# Editing a nanobody against a YCII-related domain-containing protein

The target, a YCII-related domain-containing protein from Bacillota: MSENNSTPSGKMHFMLWSTPARATFRQDMTEEERNIMTQHVAYWTDKQTQGIALVFGPVLKNPAAPNGLGIVEAENEAQVSKWIAEDPAVIGGVMTTEFYPMLATLPKSYPRS

The starting nanobody, numbered sequentially along its chain: QVQLVETGGGLVQAGGSLRLSCATSGFISDDYSMGWYRQAPGKERELVASIVLGDIAYYADSVKGRFTISRDNAKNTISLEMNSLKPDDTAVYYCNIDNLLLFGSSNWGQGTQVTVSS

In silico complex, binder last:
């Protein structure tokens, strides 16, 4: 679990993978669902400004039905579970999100805006 | 909100060509996906072609090699060149602009009818 030497920050990293609740979501999104997704983007953008979310955005493997990807720094899995549970897209039932621990290497001097 | 106006539809013989055009009312950033969908009677709306991440084009398998999507940012238009048309291409064609971070939007044009006679 266990190798502090594999990350410069000493923090744990997790990959988040989000799936829309239906395959047609991009094509038939309602105005209410669009509002929820606006809150969702604001939520993770705020996590980026805190240095928690290192990367987030859609993965266009299939542009008709994209998935969401996030990479986060966290102290433990409980933090990640809490952040996912508080995500407006999860609360609103428009996306489901799973997460997996990962080992990440980061550039020694990568900046945050 | 960006308004969308589709033009260029019509009646054409199988094997023929049409060019659809979509005029947009506002500036569109590279964070947006632009594309064409179609809907035949009794069927769900399906993605035909899109431009994502500025320049990457995607096509439905049924139209690959026959259709070409392009954009002209100076004129705020996106176009669909349709060649080797088949009766199965008959549908209302819709221009769409999606915010990729939102996984889509409800920002659709009114549609233009394409009818391909055999």
């Amino acid at each position: 679990m266990s190798e502090n030497n594999s990350t410069p920050s000493g923090k744990m990293h997790f990959m988040l993978w989000s799936t829309p609740a239906r395959a047609t979501f991009r094509q038939d999104m309602t105005e209410e669902e669009r509002n929820i997704m606006t809150q969702h983007v604001a939520y993770w953008t705020d996590k980026q400004t805190q240095g928690i979310a290192l990367v987030f955005g859609p993965v266009l493997k299939n542009p008709a039905a994209p998935n969401g990807l996030g990479i986060v720094e966290a102290e433990n899995e409980a933090q990640v579970s809490k952040w996912i549970a508080e995500d407006p897209a999860v609360i609103g039932g428009v996306m489901t999100t799973e997460f997996y621990p990962m080992l990440a290497t980061l550039p020694k001097s990568y900046p945050r805006s | 909100q960006v308004q969308l106006v589709e033009t260029g539809g019509g009646l054409v013989q199988a094997g023929g060509s049409l060019r659809l055009s979509c005029a947009t009312s506002g500036f569109i950033s590279d964070d947006y996906s632009m594309g064409w969908y179609r809907q035949a009677p009794g069927k769900e709306r399906e993605l035909v072609a899109s431009i994502v991440l500025g320049d990457i084009a995607y096509y439905a398998d049924s139209v690959k090699g026959r259709f070409t999507i392009s954009r002209d940012n100076a004129k705020n238009t996106i176009s669909l060149e349709m060649n080797s048309l088949k009766p199965d291409d008959t549908a209302v064609y819709y221009c769409n602009i999606d915010n990729l971070l939102l996984f889509g939007s409800s920002n659709w044009g009114q549609g233009t009818q394409v009818t391909v006679s055999s």

Every structure and outcome here is a computational prediction, not a laboratory measurement.

## The CDR3 loop

The first variant, p.Leu101Phe/p.Phe103Leu, is predicted to impair binding. In the parent sequence, Leu101 rests on target Val41, while Phe103 fills a largely nonpolar pocket that includes target Pro20, Phe25, Met37, Pro58 and Met95. Exchanging the side chains may crowd one site and underfill the other, but the variant's placement is too uncertain to tell.

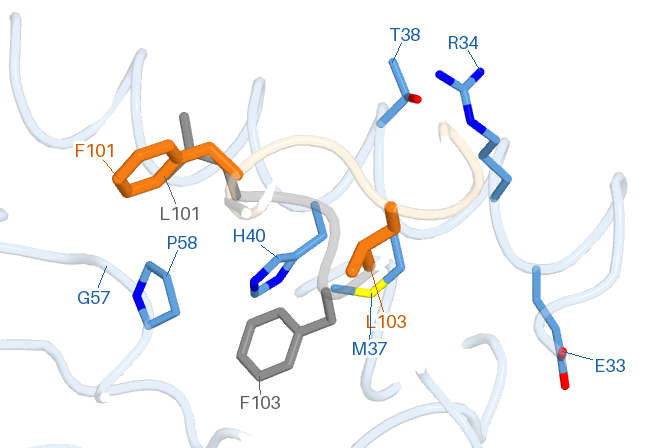
Edits p.Leu101Phe/p.Phe103Leu laid onto the parent's pose near target Met37, Thr38 and Pro58, with old side chains gray, new ones orange and target residues blue. Throughout, dashed lines are the polar contacts of just the one model drawn; the text goes by what most predictions agree on, which may be fewer bonds.

With p.Gly104Val, the modelled interface deteriorates. Gly104 only grazes target Arg26 and Met29, and the valine version finds no reliable binding position. A branched side chain may restrict the turn of the loop.

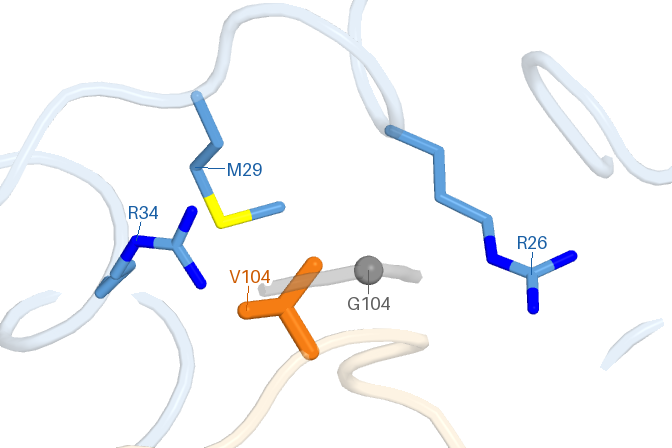
Edit p.Gly104Val beside target Arg26, Met29 and Arg34.

Variant p.Asp98Glu/p.Ser106Tyr is expected to be a weaker binder. Asp98 forms a salt bridge with target Arg26, whereas Ser106 has no stable partner. Glutamate keeps the charge but reaches farther, and tyrosine adds bulk. Either could explain why the complex becomes poorly defined.

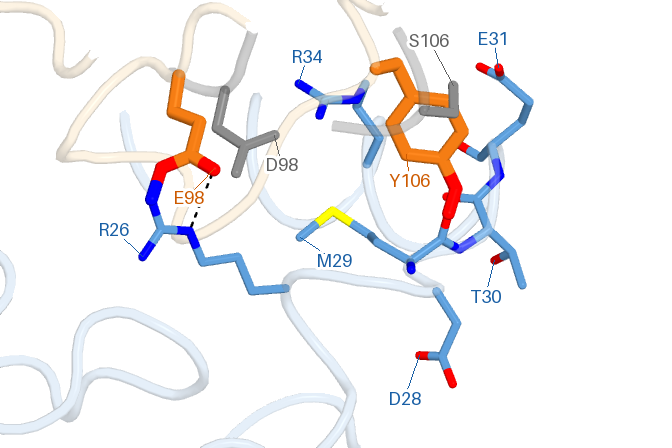
Edits p.Asp98Glu/p.Ser106Tyr near target Arg26, Met29 and Arg34.

Predicted affinity decreases with p.Leu100Ile/p.Phe103Tyr, and no dependable pose emerges. Isoleucine moves the branch of a side chain that lies against target Leu60, while tyrosine brings a hydroxyl to the pocket around target Met37. Both edits look conservative, but close packing can be sensitive to shape and polarity.

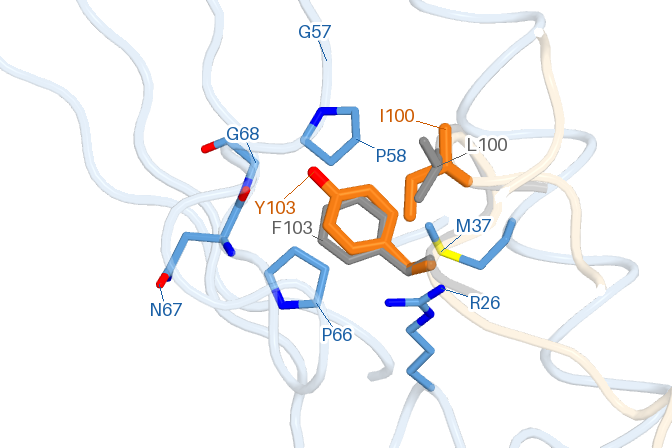
Edits p.Leu100Ile/p.Phe103Tyr with target Arg26, Met37, Pro58 and Pro66.

## CDR2 and CDR3 against the target's loops

The pair p.Val52Trp/p.Leu100Ile is predicted to be deleterious. Val52 in CDR2 and Leu100 in CDR3 both touch target Leu60, and the variant cannot be placed with confidence. Tryptophan may be too large for this shared patch, although the isoleucine could also be responsible.

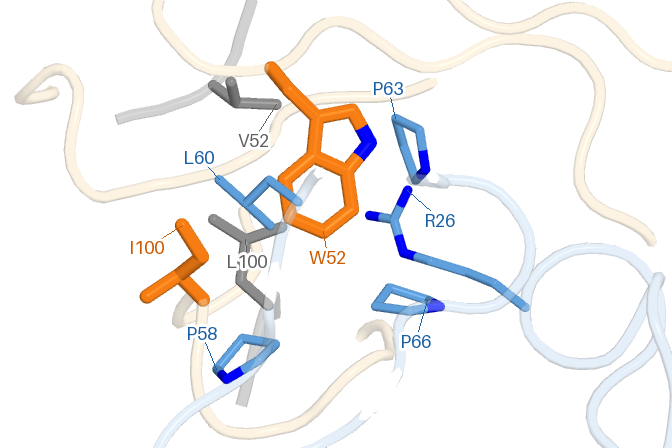
Edits p.Val52Trp/p.Leu100Ile near target Pro58, Leu60 and Pro63.

For p.Tyr58Gly/p.Phe103His, predicted binding weakens and the pose is unresolved. Glycine removes the CDR2 ring that lies on target Pro63, and histidine offers the pocket a smaller, more polar ring. Both plausibly cost nonpolar contact.

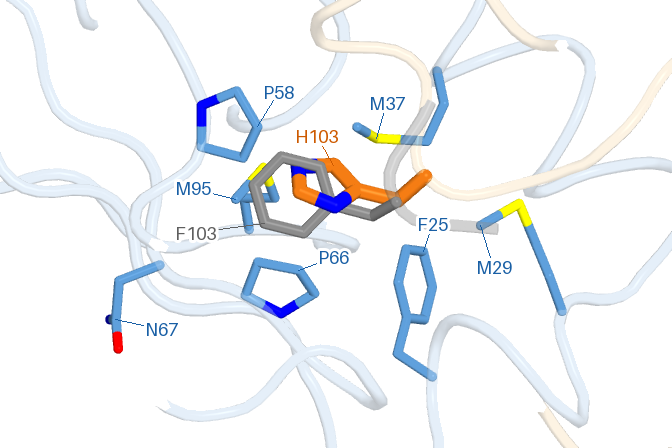
Edit p.Phe103His among target Phe25, Met37, Pro58 and Met95.

The modelled interface also deteriorates with p.Asp98Gly/p.Leu100Gln. Glycine removes the charge that pairs with target Arg26, and glutamine replaces the hydrophobic partner of target Leu60 with an amide. No clear arrangement emerges, so the starting design remains the parent sequence.

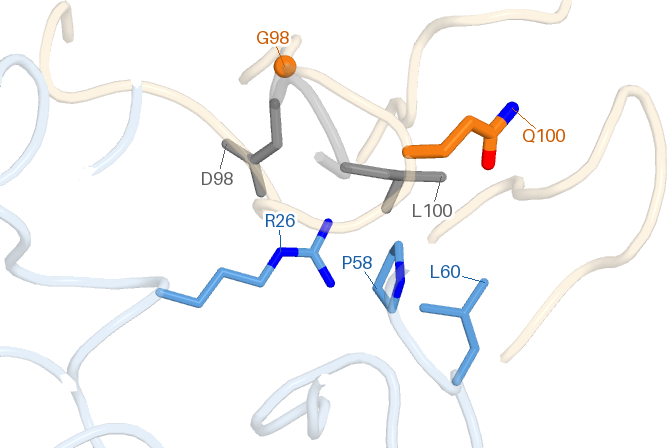
Edits p.Asp98Gly/p.Leu100Gln laid onto the parent's pose, with target Arg26, Pro58 and Leu60.

## The edges of the interface

Variant p.Asp30Arg/p.Ser106Asn is predicted to improve binding and becomes the parent sequence. Position 30 in CDR1 has no lasting target contact with either side chain, while Asn106 now brushes target Arg26 and Gln27. The nanobody shifts, bringing framework Tyr37 onto target Ala64 and giving Asn99 a backbone hydrogen bond to target Arg26. These indirect gains may explain the result, but neither edit can be credited alone.

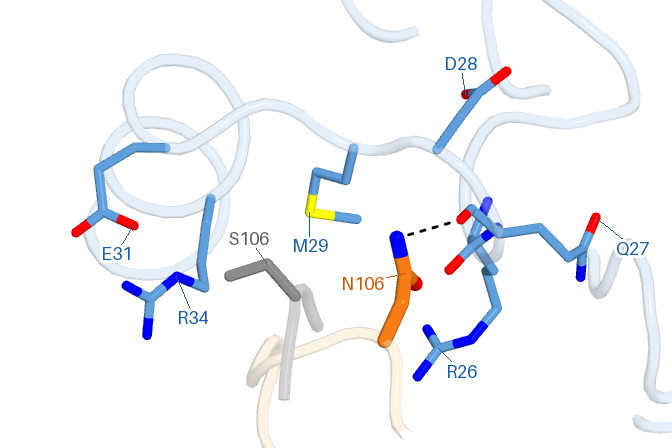
Edit p.Ser106Asn near target Arg26, Gln27 and Arg34.

The CDR3 edit p.Asn99Asp is predicted to be neutral and is not kept. Aspartate loses the backbone hydrogen bond to target Arg26 and finds no other steady partner, which suggests that this bond contributes little.

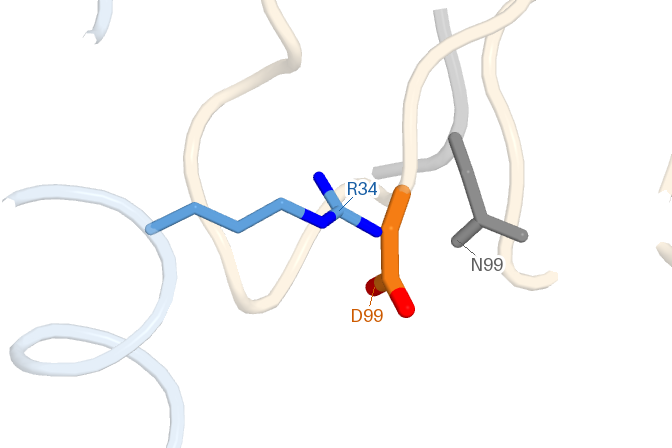
Edit p.Asn99Asp with target Arg34.

## CDR2 and the CDR3 tip

With p.Leu53Trp/p.Tyr58Met, predicted affinity decreases sharply. In the parent sequence, Leu53 meets target Leu60, and Tyr58 lies along target Lys61, Asn62 and Pro63. The variant has no trustworthy pose, perhaps because tryptophan crowds the first site or methionine lacks the flat face suited to the second.

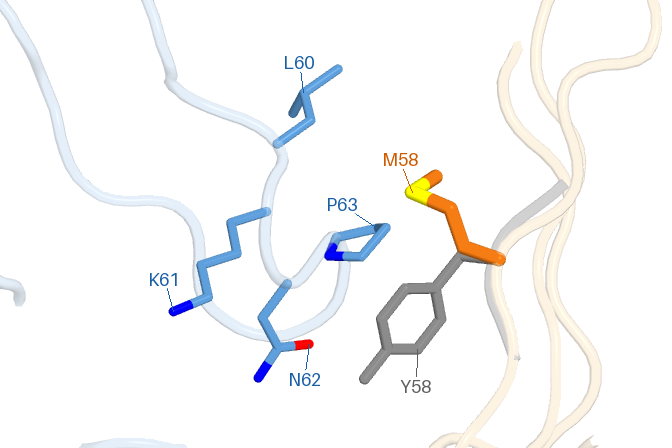
Edit p.Tyr58Met laid onto the parent's pose, beside target residues Leu60 to Pro63.

Variant p.Ser50Met/p.Gly104Gln leaves predicted binding about the same and is not carried forward. Met50 settles against target Pro63, which serine only skims, and Gln104 stays as marginal to target Arg34 as glycine is. Tyr58 gains a hydrogen bond to the backbone of target Leu60, and Leu101 reaches target Pro58. However, Tyr37 and Leu47 both leave target Ala64, so gains and losses may cancel.

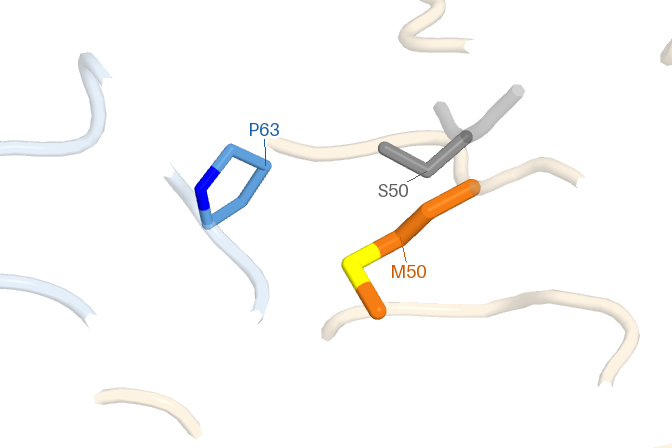
Edit p.Ser50Met next to target Pro63.

The pair p.Gly54Leu/p.Phe103Pro is predicted to be beneficial and gives the next parent sequence. Position 54 in CDR2 has no steady target contact before or after. Since the earlier shift, Phe103 has lain against target Arg26, Met29, Met37 and Val41, away from most of its original pocket. Proline keeps the Met37 contact and adds a backbone hydrogen bond to target Arg34, while Leu100 gains target Arg26 and Leu101 gains target Pro58. Proline may stiffen the loop helpfully, though its effect is not separated from that of Leu54.

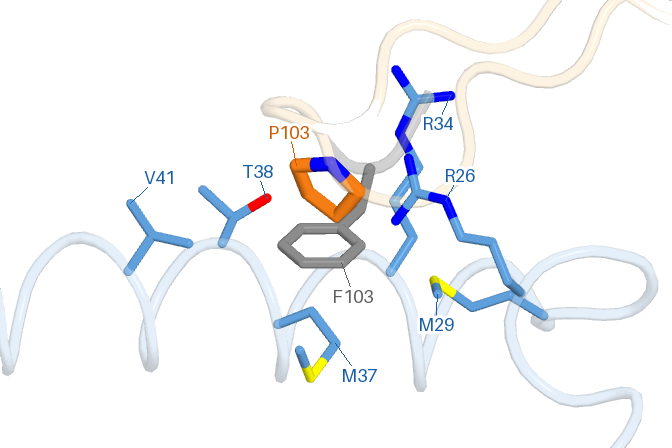
Edit p.Phe103Pro near target Arg26, Arg34, Met37 and Val41.

## Residues facing target Arg26 and Pro63

Variant p.Ser50Gly/p.Leu102Phe is expected to be a much weaker binder, and its position on the target is uncertain. Ser50 makes only a glancing contact with target Pro63, and Leu102 has a backbone hydrogen bond to target Arg26. Phenylalanine could form that bond too, so the contacts do not readily explain the loss.

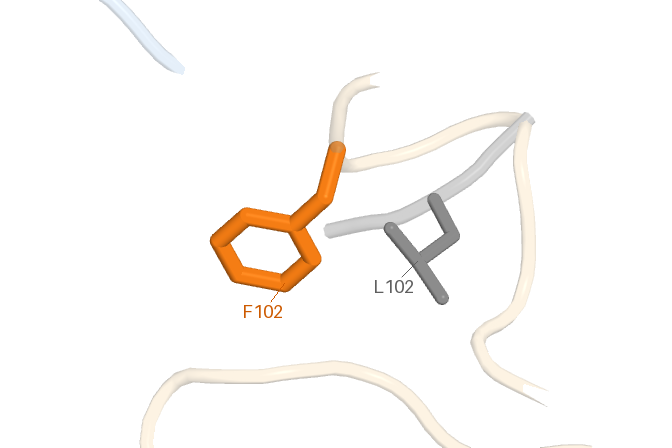
Edit p.Leu102Phe, with no target residue close enough to be drawn.

The single edit p.Leu100Arg is predicted to be strongly deleterious. Leu100 sits against target Leu60 and Arg26, whereas the arginine variant has no settled pose. A positive charge beside both a hydrophobic residue and another arginine is probably a poor fit.

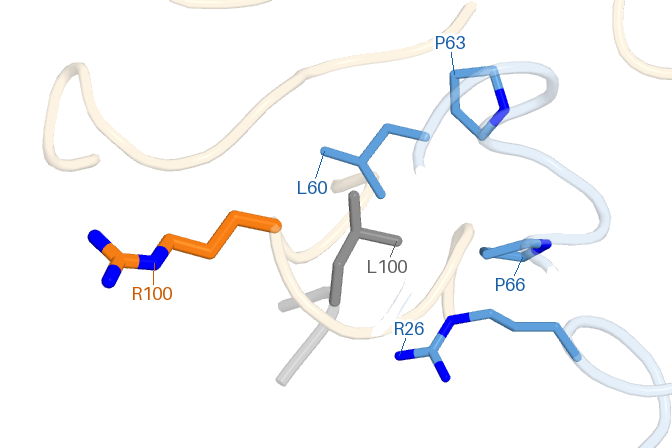
Edit p.Leu100Arg laid onto the parent's pose, near target Arg26, Leu60 and Pro63.

With p.Ser33Thr/p.Asp98Phe, the modelled interface deteriorates severely and the docking becomes unreliable. Ser33 in CDR1 lightly touches target Pro63, while Asp98 holds the salt bridge to target Arg26. Phenylalanine cannot supply that charge, which is a likely cause, although the added methyl at position 33 may also matter.

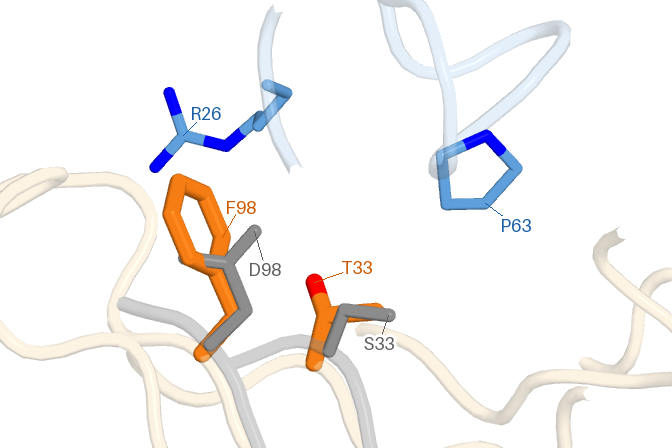
Edits p.Ser33Thr/p.Asp98Phe laid onto the parent's pose, with target Arg26 and Pro63.

## The Met37 pocket, CDR1 and CDR2

Predicted affinity increases with p.Pro103Met, which is carried forward. Proline touches target Met37 and hydrogen-bonds to target Arg34 through the backbone. Methionine instead reaches into the pocket formed by target Pro20, Met37, Pro66, Asn67, Gly68 and Met95, probably helped by its long, flexible, nonpolar side chain.

The nanobody moves as well. Ser33 gains a hydrogen bond to target Arg26, framework Arg45 gains a backbone hydrogen bond to target Gln27, and Asp98 forms a salt bridge with target Arg34. These gains appear to outweigh the loss of Tyr37's hydrogen bond to target Gln27, its contact with target Ala64, and Tyr58's contact with target Lys61.

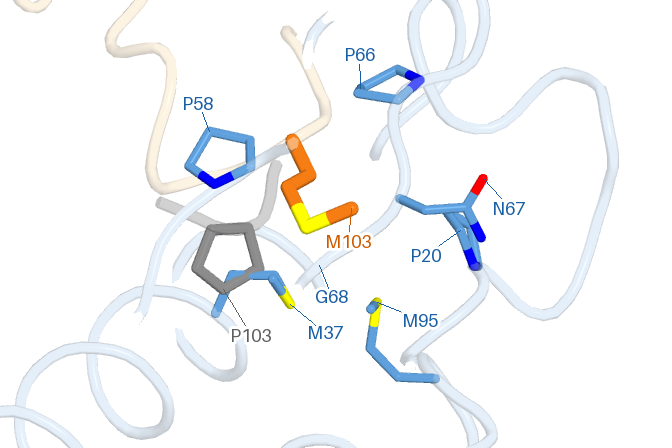
Edit p.Pro103Met, with the old binder laid onto the new pose, among target Pro20, Met37, Pro66 and Met95.

The reversion p.Arg30Asp is predicted to impair binding greatly. Neither side chain keeps a target contact, so the contacts offer no explanation. Arginine clearly matters to the prediction in this background, possibly through CDR1 shape or longer-range electrostatics.

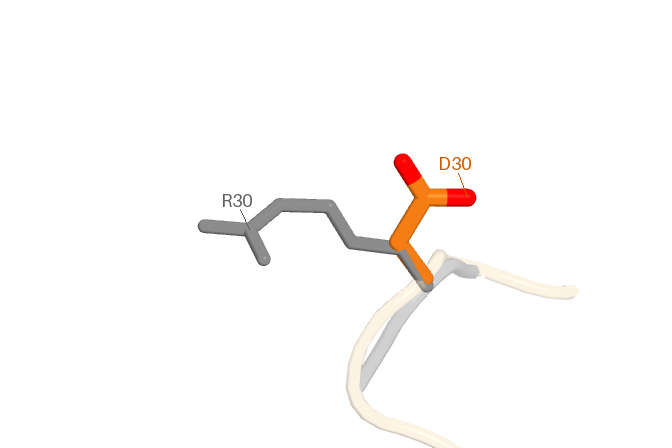
Edit p.Arg30Asp, with no target residue near enough to show.

Variant p.Tyr58Arg/p.Leu101Ala is expected to be a far weaker binder. Tyr58 hydrogen-bonds to target Asn62 and covers target Pro63, whereas arginine only bonds to the backbone of target Lys61. Alanine scarcely reaches target Val41, against which leucine sits firmly. The pose changes, and Ser33, Arg45 and Asp98 lose the bonds they gained with Met103. Tyr37 returns to target Ala64, and Asp98 and Asn99 engage target Arg26, but this apparently does not make up for the losses.

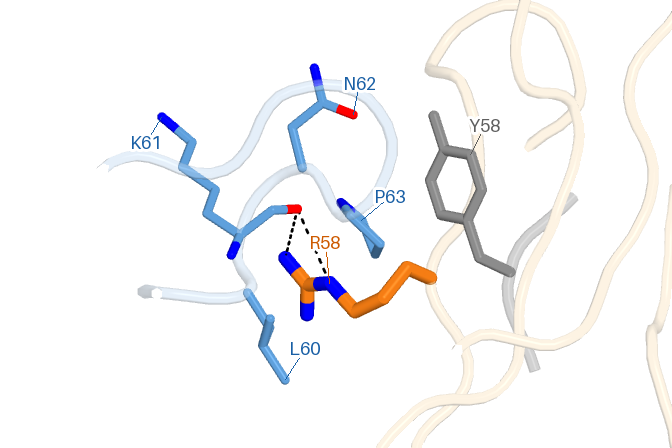
Edit p.Tyr58Arg beside target Lys61, Asn62 and Pro63.

## The final complex

The best design carries p.Asp30Arg/p.Gly54Leu/p.Phe103Met/p.Ser106Asn. It is predicted to bind far better than the starting nanobody, with moderate confidence in the modelled interface.

Its sequence: QVQLVETGGGLVQAGGSLRLSCATSGFISRDYSMGWYRQAPGKERELVASIVLLDIAYYADSVKGRFTISRDNAKNTISLEMNSLKPDDTAVYYCNIDNLLLMGSNNWGQGTQVTVSS

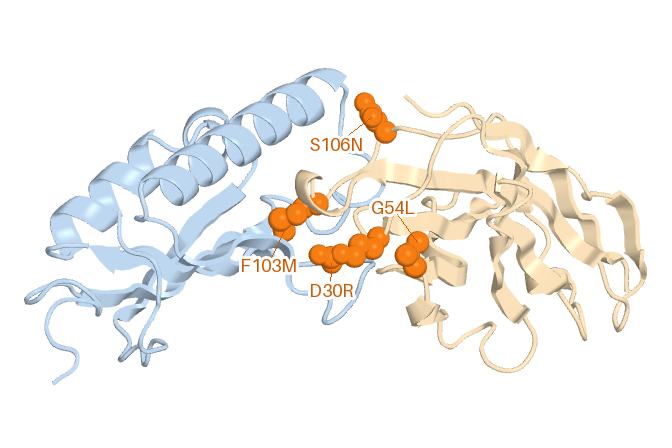
The whole final complex, with the target pale blue, the nanobody pale orange and side chains that differ from the start as orange spheres.

## What this target wants

The predictions favor a hydrophobic CDR3 tip. Met103 fills the pocket around target Met37 and Met95, while Leu100 meets target Leu60, Leu101 meets target Val41, and Leu102 lies against target Arg34 and Met37. In CDR2, they favor keeping aliphatic Val52 and Leu53 on target Leu60, and aromatic Tyr58 on target Asn62 and Pro63.

The target's arginines appear to want polar or acidic partners. Ser33, Asn96 and the Ser105 backbone hydrogen-bond to target Arg26, while Asp98 and Asn106 engage target Arg34. Framework Tyr37, Arg45 and Trp108 meet target Gln27, and Leu47 rests on target Ala64. Arginine is also preferred to aspartate at nanobody position 30, despite having no steady contact.

The clearest edits to avoid are Arg100, Asp30 and Val104, each predicted to be deleterious on its own. The predictions also disfavor replacing Asp98 or Tyr58, or placing tryptophan at position 52 or 53, although that evidence comes only from paired edits.